Side-chain substitutions in a minibinder against heat shock 70 kDa protein 7

The surface that this binder covers on heat shock 70 kDa protein 7 from Hyalella azteca is built from two helical stretches and the strands and loops beside them. It mixes aliphatic and aromatic side chains with polar and charged ones. A minibinder of 72 residues lies across it, using its first two helices.

Target sequence: MASMNLAPPPEGGGRPRPAAIGIDFGTSKCCVAAVHDGRVDVLENELGQRTTPSCVAFNSQQRLVGSDALDQAVVNCANTVHAVKSFLGRTYNEVKDMSSLCRIQQTYIDSKFEYVVQYKNQIRWLRPEQVAAMLLGKMKDIAESSLGCPVDRAVISVPASFGNAQRLAVKYAAQVAGLEVLELINETTAAGVAFADNRTVKTPCGYRGGGFRGG

Starting binder sequence: DTPETIIWFIFELRGKGNVNIEKVRLVFKYFLGLSKEEEDRLFSYFTQEDLRSMSEDELVEKFEKVLKEVRQ

The predicted pose of the binder on its target:
């Protein structure tokens, strides 16, 4: 097992950096945290929130990720991708009966599929892993803004039920987003630790909202 | 077209100035299932300078041409 070195070394050049961040990559919401002085600190996004919707949208002017994407989802449902975690690492036949307001199209070369969206007045095709990379990129950006320094290493939580294909898809999405994945950890293990209380060290963003002292 | 989709995605996510050849190699390998030999042949035609200097359309065109040769 790779060592989880979450504490940055001391240096004289400004703020300490965490060695890594932790990301809870949820179906409906994502959360990111950092270790600072032996504590796990759930980081706030640009709206001051500890979670960010797992939502990516495309319109005639821009790509939206997180709360902004969710806020316009009702009027732009065909170009808003929700719950990409449920689609990661799967074949077209595994997902063809799942609900998605964003249209899905089979890719004949590899038995996979792509979302079909209209973005800046052009049709674009996106694999679920590409959408996940946009979400993980957003979580990286949140961490960097909150910490004031670059961040490029992560531990990511995934469901215990994820098989090899799903885990590879998450690792790929993270690498493309600029994150080196130190470890994928099971959400069930993280949830078990997270229920202890809000002052214990936990995985970054279990559904209990961080679970460390502070705030 | 797969090269078009891949190149567009990488540039959309990272910005042209922040893309390096190793990230491009990773994405192509993953989406095309390239063998090590195919990957090495494909990327022997490209440099980091190509990513910096060529337009998105020029890169797509070159990747399409070279990939067709490698896969023959």
């Amino acid at each position: 097992m790779a060592s989880m070195n979450l504490a940055p070394p001391p240096e004289g050049g400004g703020r300490p950096r965490p060695a890594a961040i932790g990301i809870d990559f949820g179906t409906s919401k994502c959360c990111v945290a950092a270790v600072h002085d032996g504590r796990v600190d759930v980081l706030e996004n640009e709206l001051g929130q500890r979670t960010t919707p797992s939502c990516v949208a495309f319109n005639s002017q821009q790509r939206l990720v997180g709360s902004d994407a969710l806020d316009q989802a009702v009027v732009n449902c065909a170009n808003t991708v929700h719950a990409v975690k449920s689609f990661l690492g799967r074949t077209y036949n595994e997902v063809k009966d799942m609900s998605s307001l964003c249209r899905i199209q089979q890719t004949y070369i590899d038995s996979k599929f792509e979302y079909v969206v209209q973005y800046k007045n052009q049709i674009r095709w996106l694999r679920p892993e590409q959408v996940a990379a946009m979400l993980l990129g957003k979580m990286k950006d949140i961490a960097e803004s909150s910490l004031g320094c670059p961040v490029d290493r992560a531990v990511i939580s995934v469901p215990a039920s994820f098989g090899n294909a799903q885990r590879l898809a998450v690792k790929y999405a993270a690498q493309v987003a600029g994150l080196e994945v130190l470890e994928l950890i099971n959400e069930t293990t993280a949830a078990g630790v997270a229920f202890a209380d809000n002052r214990t060290v936990k995985t970054p963003c279990g559904y209990r909202g961080g679970g460390f002292r502070g705030g | 077209d797969t090269p078009e989709t891949i190149i567009w995605f990488i540039f959309e996510l990272r910005g042209k100035g922040n893309v390096n050849i190793e990230k491009v190699r990773l994405v192509f390998k993953y989406f095309l299932g390239l063998s090590k030999e195919e990957e090495d042949r494909l990327f022997s035609y490209f440099t980091q300078e190509d990513l910096r200097s060529m337009s998105e359309d020029e890169l797509v065109e070159k990747f399409e041409k070279v990939l067709k040769e490698v896969r023959q």

All structures and outcomes described here are computed predictions that have not been verified by measurement. Each trial makes one or more substitutions in the parent sequence, meaning the best design so far, and is judged against that parent.

In trial 1, the E12D variant is predicted to perform far worse against the target than the parent sequence. E12, on binder helix 1, forms a salt bridge with target R63 and both hydrogen bonds to and rests against target Y119. Aspartate keeps the negative charge but is one methylene shorter, and with it the model finds no reliable placement for the binder. Reach probably matters here as well as charge. E12 stays.

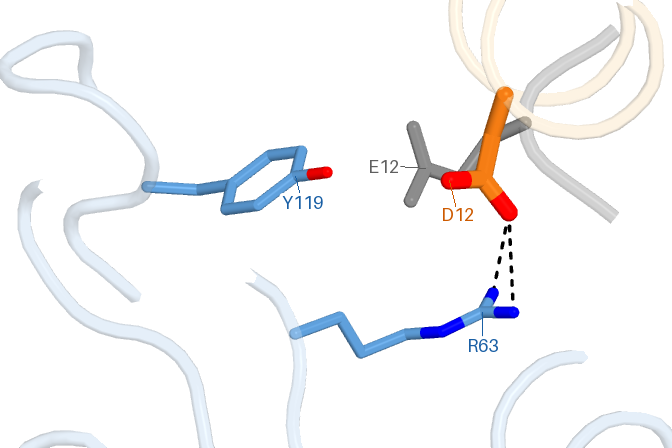
E12D near target R63 and Y119, with the old side chain in gray, the new one in orange and target residues in blue. Here and below, any dashes link polar atoms that lie close in one sampled model; the discussion ignores those that don't recur across predictions.

Trial 2, W8E, is likely a large setback. The tryptophan on binder helix 1 lies against target Y119, R124 and L126, all on strands. Glutamate could in principle pair with the arginine, but it has nothing like the broad face of an indole ring, and the modelled complex becomes uncertain. This patch seems to need covering more than it needs an opposite charge, and the parent keeps W8.

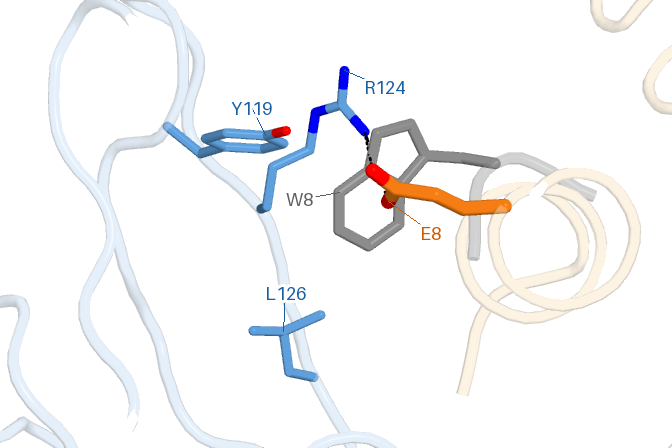
W8E with target Y119, R124 and L126.

Given T5N in trial 3, the model expects improved binding. Threonine at this helix 1 position only grazes target W125 and Q130, whereas asparagine hydrogen bonds to the backbone of W125. Its polar group extends farther from the helix, which may help it meet the target strand. Removing a beta-branched residue from the helix could also contribute. T5N enters the parent sequence.

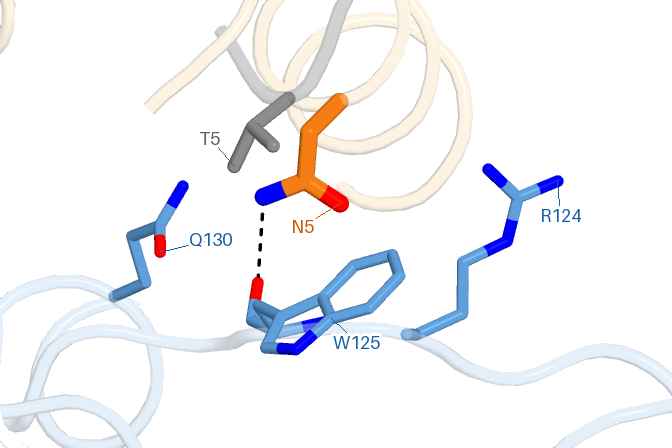
T5N with target R124, W125 and Q130.

The F9I variant of trial 4 is predicted to fare far worse than the parent. From binder helix 1, F9 presses against Q130, M134 and V176, spanning both helical stretches of the target. Isoleucine contacts target L126 and Q130 instead, and binder K23 loses its hydrogen bond to the backbone of target Q175. Hydrophobic character alone appears insufficient, since the shorter, branched side chain no longer bridges the helices. F9 is retained.

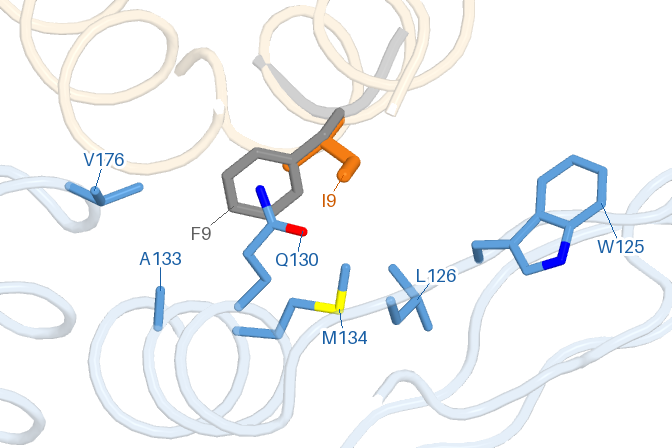
F9I among target L126, Q130, A133, M134 and V176.

L13E, in trial 5, is likely a major step backward. L13 on binder helix 1 sits against target A133, M134 and V176, a nonpolar cluster. With glutamate there, the model cannot settle on a bound arrangement. A plausible reason is the cost of stripping water from a carboxylate to set it among side chains that cannot compensate for its charge. The substitution is dropped.

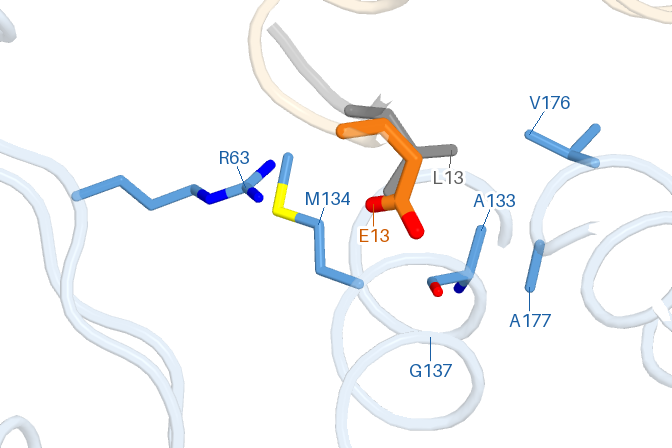
L13E with target R63, A133, M134 and V176.

Trial 6 repeats E12D, now in the parent carrying N5, and the model expects diminished binding. This time the binder has a defined position, and D12 preserves the salt bridge and backbone hydrogen bond with target R63, along with the contacts to target Y119. It gives up the packing that E12 makes against R63, and binder Y30 loses its hydrogen bond to target E129. The penalty is smaller than in trial 1, but both results suggest that glutamate's extra length gives a better fit. E12 again stays.

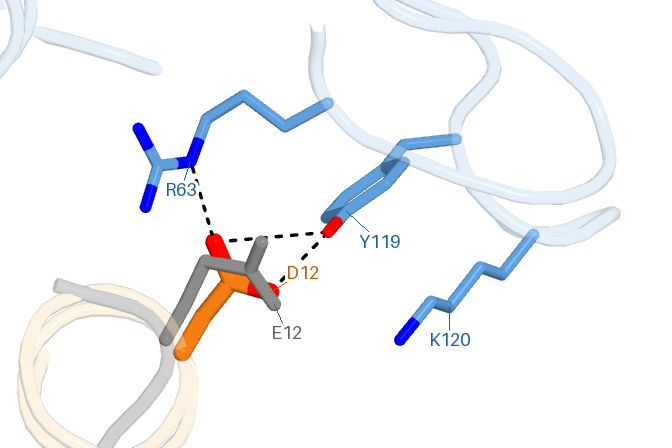
E12D beside target R63, Y119 and K120.

In trial 7, the W8L variant is predicted to perform far worse than the parent. Tryptophan's contacts with target Y119, R124 and L126 give way to a complex that the model cannot place with confidence. Leucine is nonpolar and well suited to a helix, so the charge introduced in trial 2 is probably not the whole problem. Both replacements remove a large, flat ring. W8 remains.

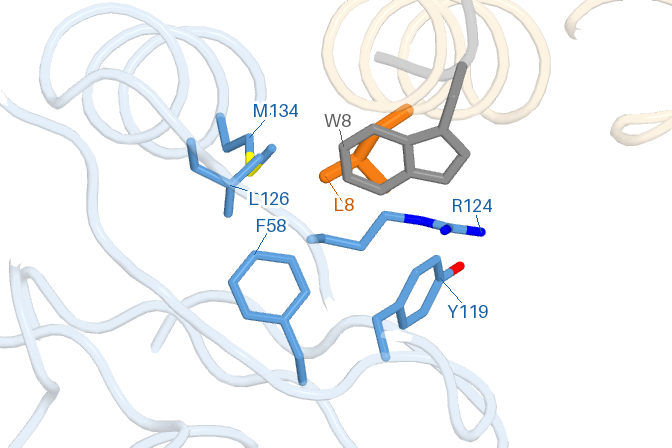
W8L with target F58, Y119, R124, L126 and M134.

Trial 8, E4R, is likely a wash. E4 on binder helix 1 makes only glancing contact with target R124 in this parent, and arginine finds no lasting partner, which may be why reversing the charge matters so little. The hydrogen bond from binder Y30 to target E129 also disappears, suggesting that its loss alone does not explain trial 6. The parent sequence is unchanged.

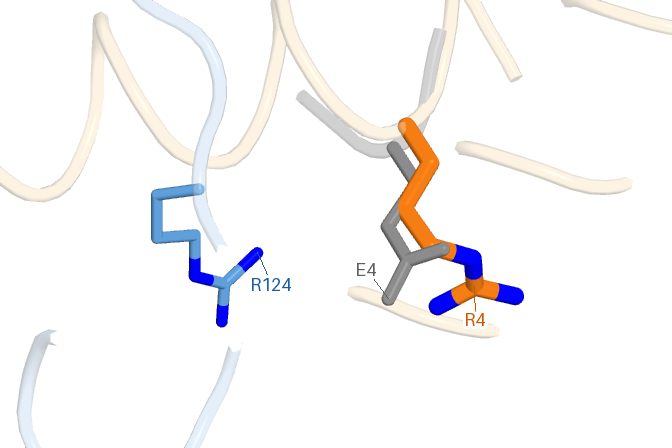
E4R beside target R124.

With K23Q in trial 9, binding is expected to improve. On binder helix 2, lysine hydrogen bonds to the backbone of target Q175, while glutamine bonds to that of V176. Elsewhere, binder D1 gains a salt bridge with target R127, and binder R14 settles against target A177. A neutral side chain may sit more easily at this end of the target helix, allowing nearby residues to adjust. K23Q is carried forward.

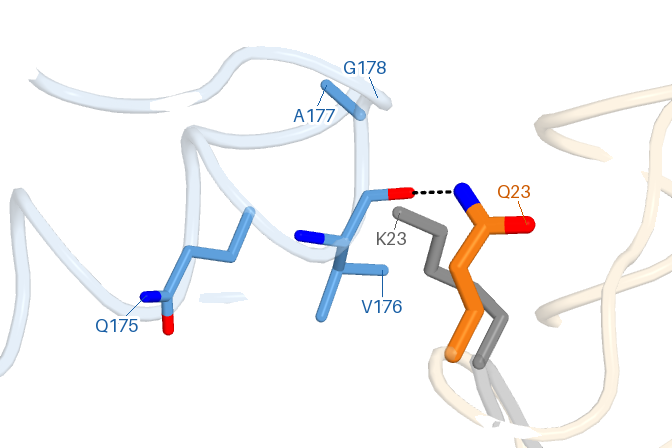
K23Q with target Q175, V176, A177 and G178.

The L13A variant in trial 10 is computed to perform worse than the parent. Alanine cannot reach target A133, M134 and V176 as leucine does, and merely brushes target R63. Binder L26 also loses contact with target V176. Because alanine favors helices, the cost more likely comes from leaving the nonpolar patch unfilled than from disturbing the binder's fold. L13 is kept.

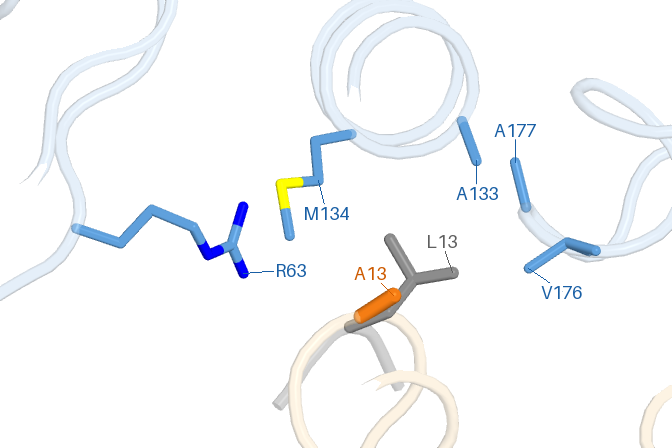
L13A with target R63, A133, M134 and V176.

Trial 11 returns to L13E, now alongside Q23, and it is again likely a large setback. The glutamate forms a salt bridge with target R63 in place of leucine's nonpolar contacts, and the binder shifts. Binder N5 gains packing against target W125, but binder E12 loses its backbone hydrogen bond to R63. Binder D1 parts from both its salt bridge partner, target R127, and the like-charged target E114. The new ion pair apparently cannot repay the lost packing, so the parent keeps leucine.

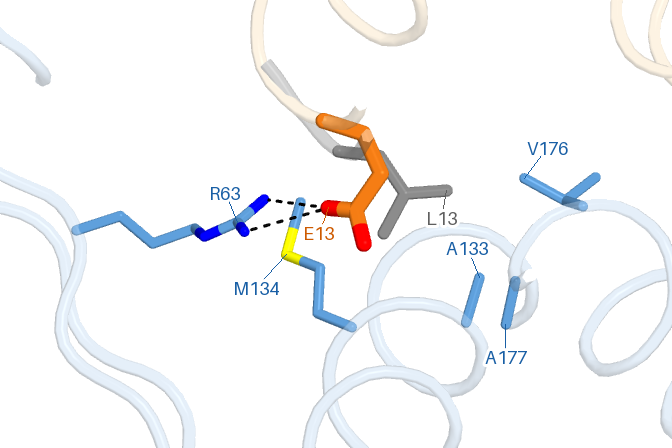
L13E among target R63, A133, M134, V176 and A177.

Given V27S in trial 12, the model expects greatly improved binding. Valine on binder helix 2 leans on target V176, whereas serine lies against target Y172 and hydrogen bonds to it. Binder N5 gains a hydrogen bond to target Q130, and binder Q23 packs against V176 as binder L26 loses that contact. A small hydroxyl-bearing residue may both suit the tyrosine and let the two binder helices seat more closely. V27S joins the parent sequence.

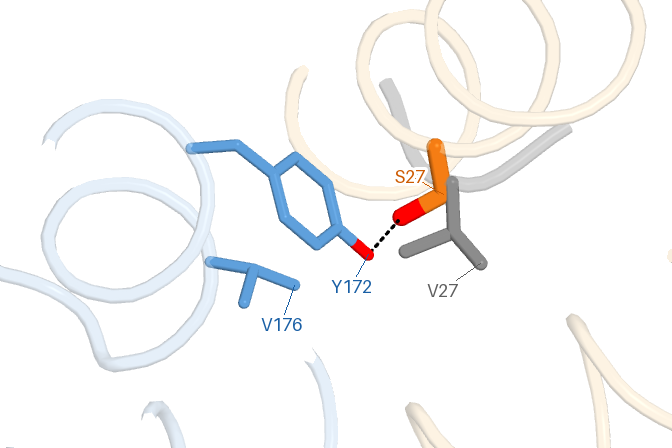
V27S with target Y172 and V176.

In trial 13, the Y30V variant is predicted to perform on par with the parent. Y30 on binder helix 2 hydrogen bonds to target E129 and lies against E129, A169 and Y172, while valine hardly reaches Y172. Binder F31 picks up contact with E129, and binder N5 loses its bond to target Q130. F31 may partly compensate, but the contacts do not explain why so much can be removed at so little cost. Y30 stays.

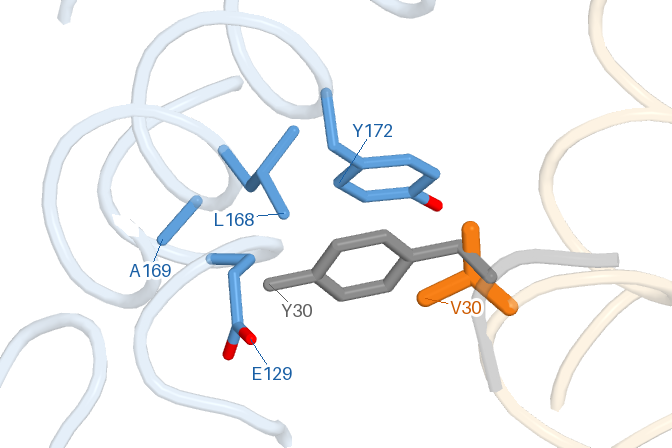
Y30V with target E129, L168, A169 and Y172.

Trial 14, D1M/I10L, is likely an improvement. In the loop at the binder's N-terminus, D1 sits near the like charge of target E114; methionine removes that pairing and lies along target R127. On binder helix 1, I10 only skims target V176, while leucine packs against it. Relief of repulsion and better nonpolar contact are both plausible causes, and neither substitution is tested alone. Both are carried forward.

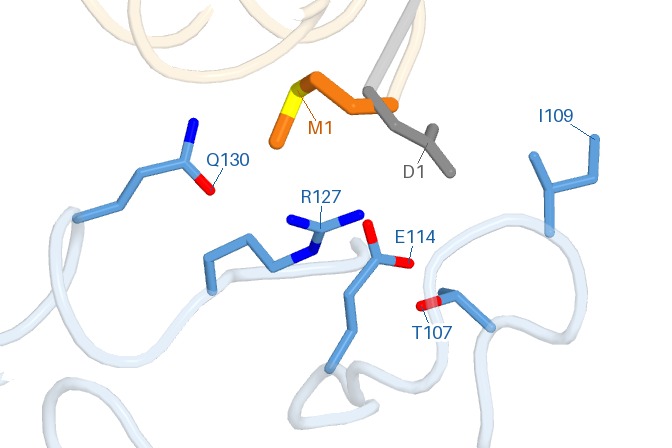
D1M with target E114, R127 and neighboring residues.

With E4R/Q23M in trial 15, the model expects essentially unaltered binding. Binder E4 forms a salt bridge with target R124 in this parent, and arginine replaces it with no stable contact. Methionine trades glutamine's hydrogen bond and packing at target V176 for light contact with target Q175, V176 and G178. Neither polar interaction looks essential, although the substitutions could mask each other. The earlier gain from K23Q may therefore owe something to removing lysine. Neither substitution is kept.

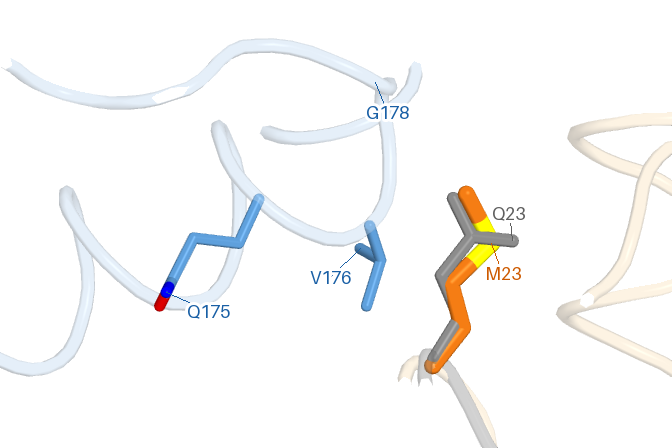
Q23M with target Q175, V176 and G178.

The W8Q/L10K variant of trial 16 is predicted to perform far worse than the parent. Glutamine retains only a faint touch on target R124 from tryptophan's broad footprint, and lysine scarcely meets target V176, where leucine fits closely. The binder also loses the E4 salt bridge to target R124, F9 packing on target A133 and the E12 backbone hydrogen bond to target R63. Earlier trials make the missing tryptophan a likely cause, but the share due to L10K is unknown. The pair is discarded.

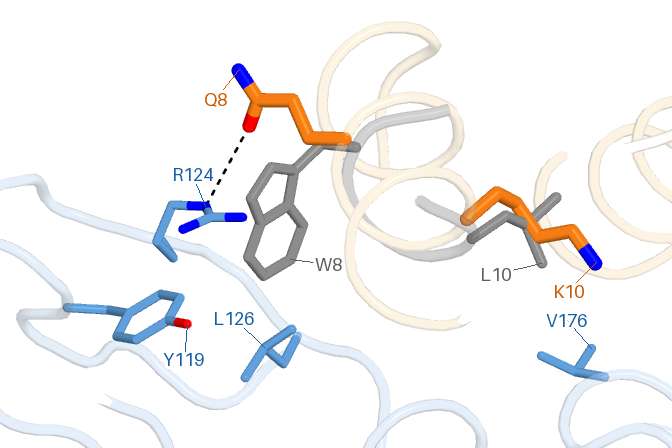
W8Q/L10K with target Y119, R124, L126 and V176.

N5M, in trial 17, likely makes little difference. Asparagine's hydrogen bonds to target Q130 and the backbone of target W125 give way to slight contacts with those residues and target E114, and binder F9 loses its packing on target A133. The contacts do not account for this tolerance, and they caution against crediting trial 3 to hydrogen bonding alone. Asparagine and methionine both lack threonine's beta branch, which may be part of the answer. N5 remains.

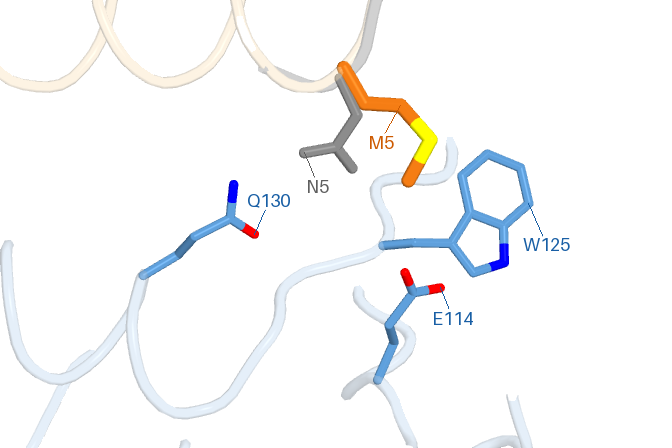
N5M with target E114, W125 and Q130.

The best design overall carries D1M/T5N/I10L/K23Q/V27S. It is predicted to bind far better than the starting sequence, and its interface is modelled with confidence.

Final binder sequence: MTPENIIWFLFELRGKGNVNIEQVRLSFKYFLGLSKEEEDRLFSYFTQEDLRSMSEDELVEKFEKVLKEVRQ

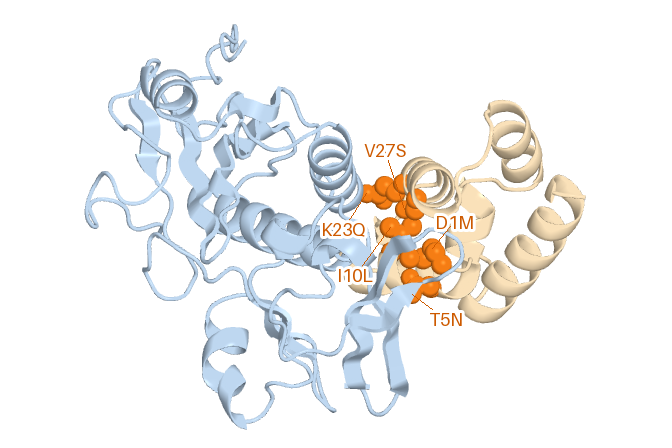
The whole final complex, with the target in pale blue, the binder in pale orange and the side chains that differ from the start as orange spheres.

Against this target, the predictions favor an interface carried by binder positions 8, 9, 12 and 13 on helix 1. Position 8 calls for a large aromatic side chain, tryptophan here, over target Y119, R124 and L126. Phenylalanine at 9 and leucine at 13 cover the nonpolar patch of target A133, M134 and V176, while glutamate at 12 has the charge and length to engage target R63 and Y119.

Around that core, the predictions favor a small polar serine at binder position 27, facing target Y172, along with asparagine over threonine at 5, neutral glutamine over lysine at 23, and methionine at 1 together with leucine at 10. Binder positions 4, 5, 23 and 30 each tolerate an alternative, even when a modelled hydrogen bond or salt bridge is lost. The changes to avoid are those that erode the core: replacing the rings at 8 or 9 with smaller side chains, shortening the acid at 12, or putting a tiny or negatively charged residue at 13.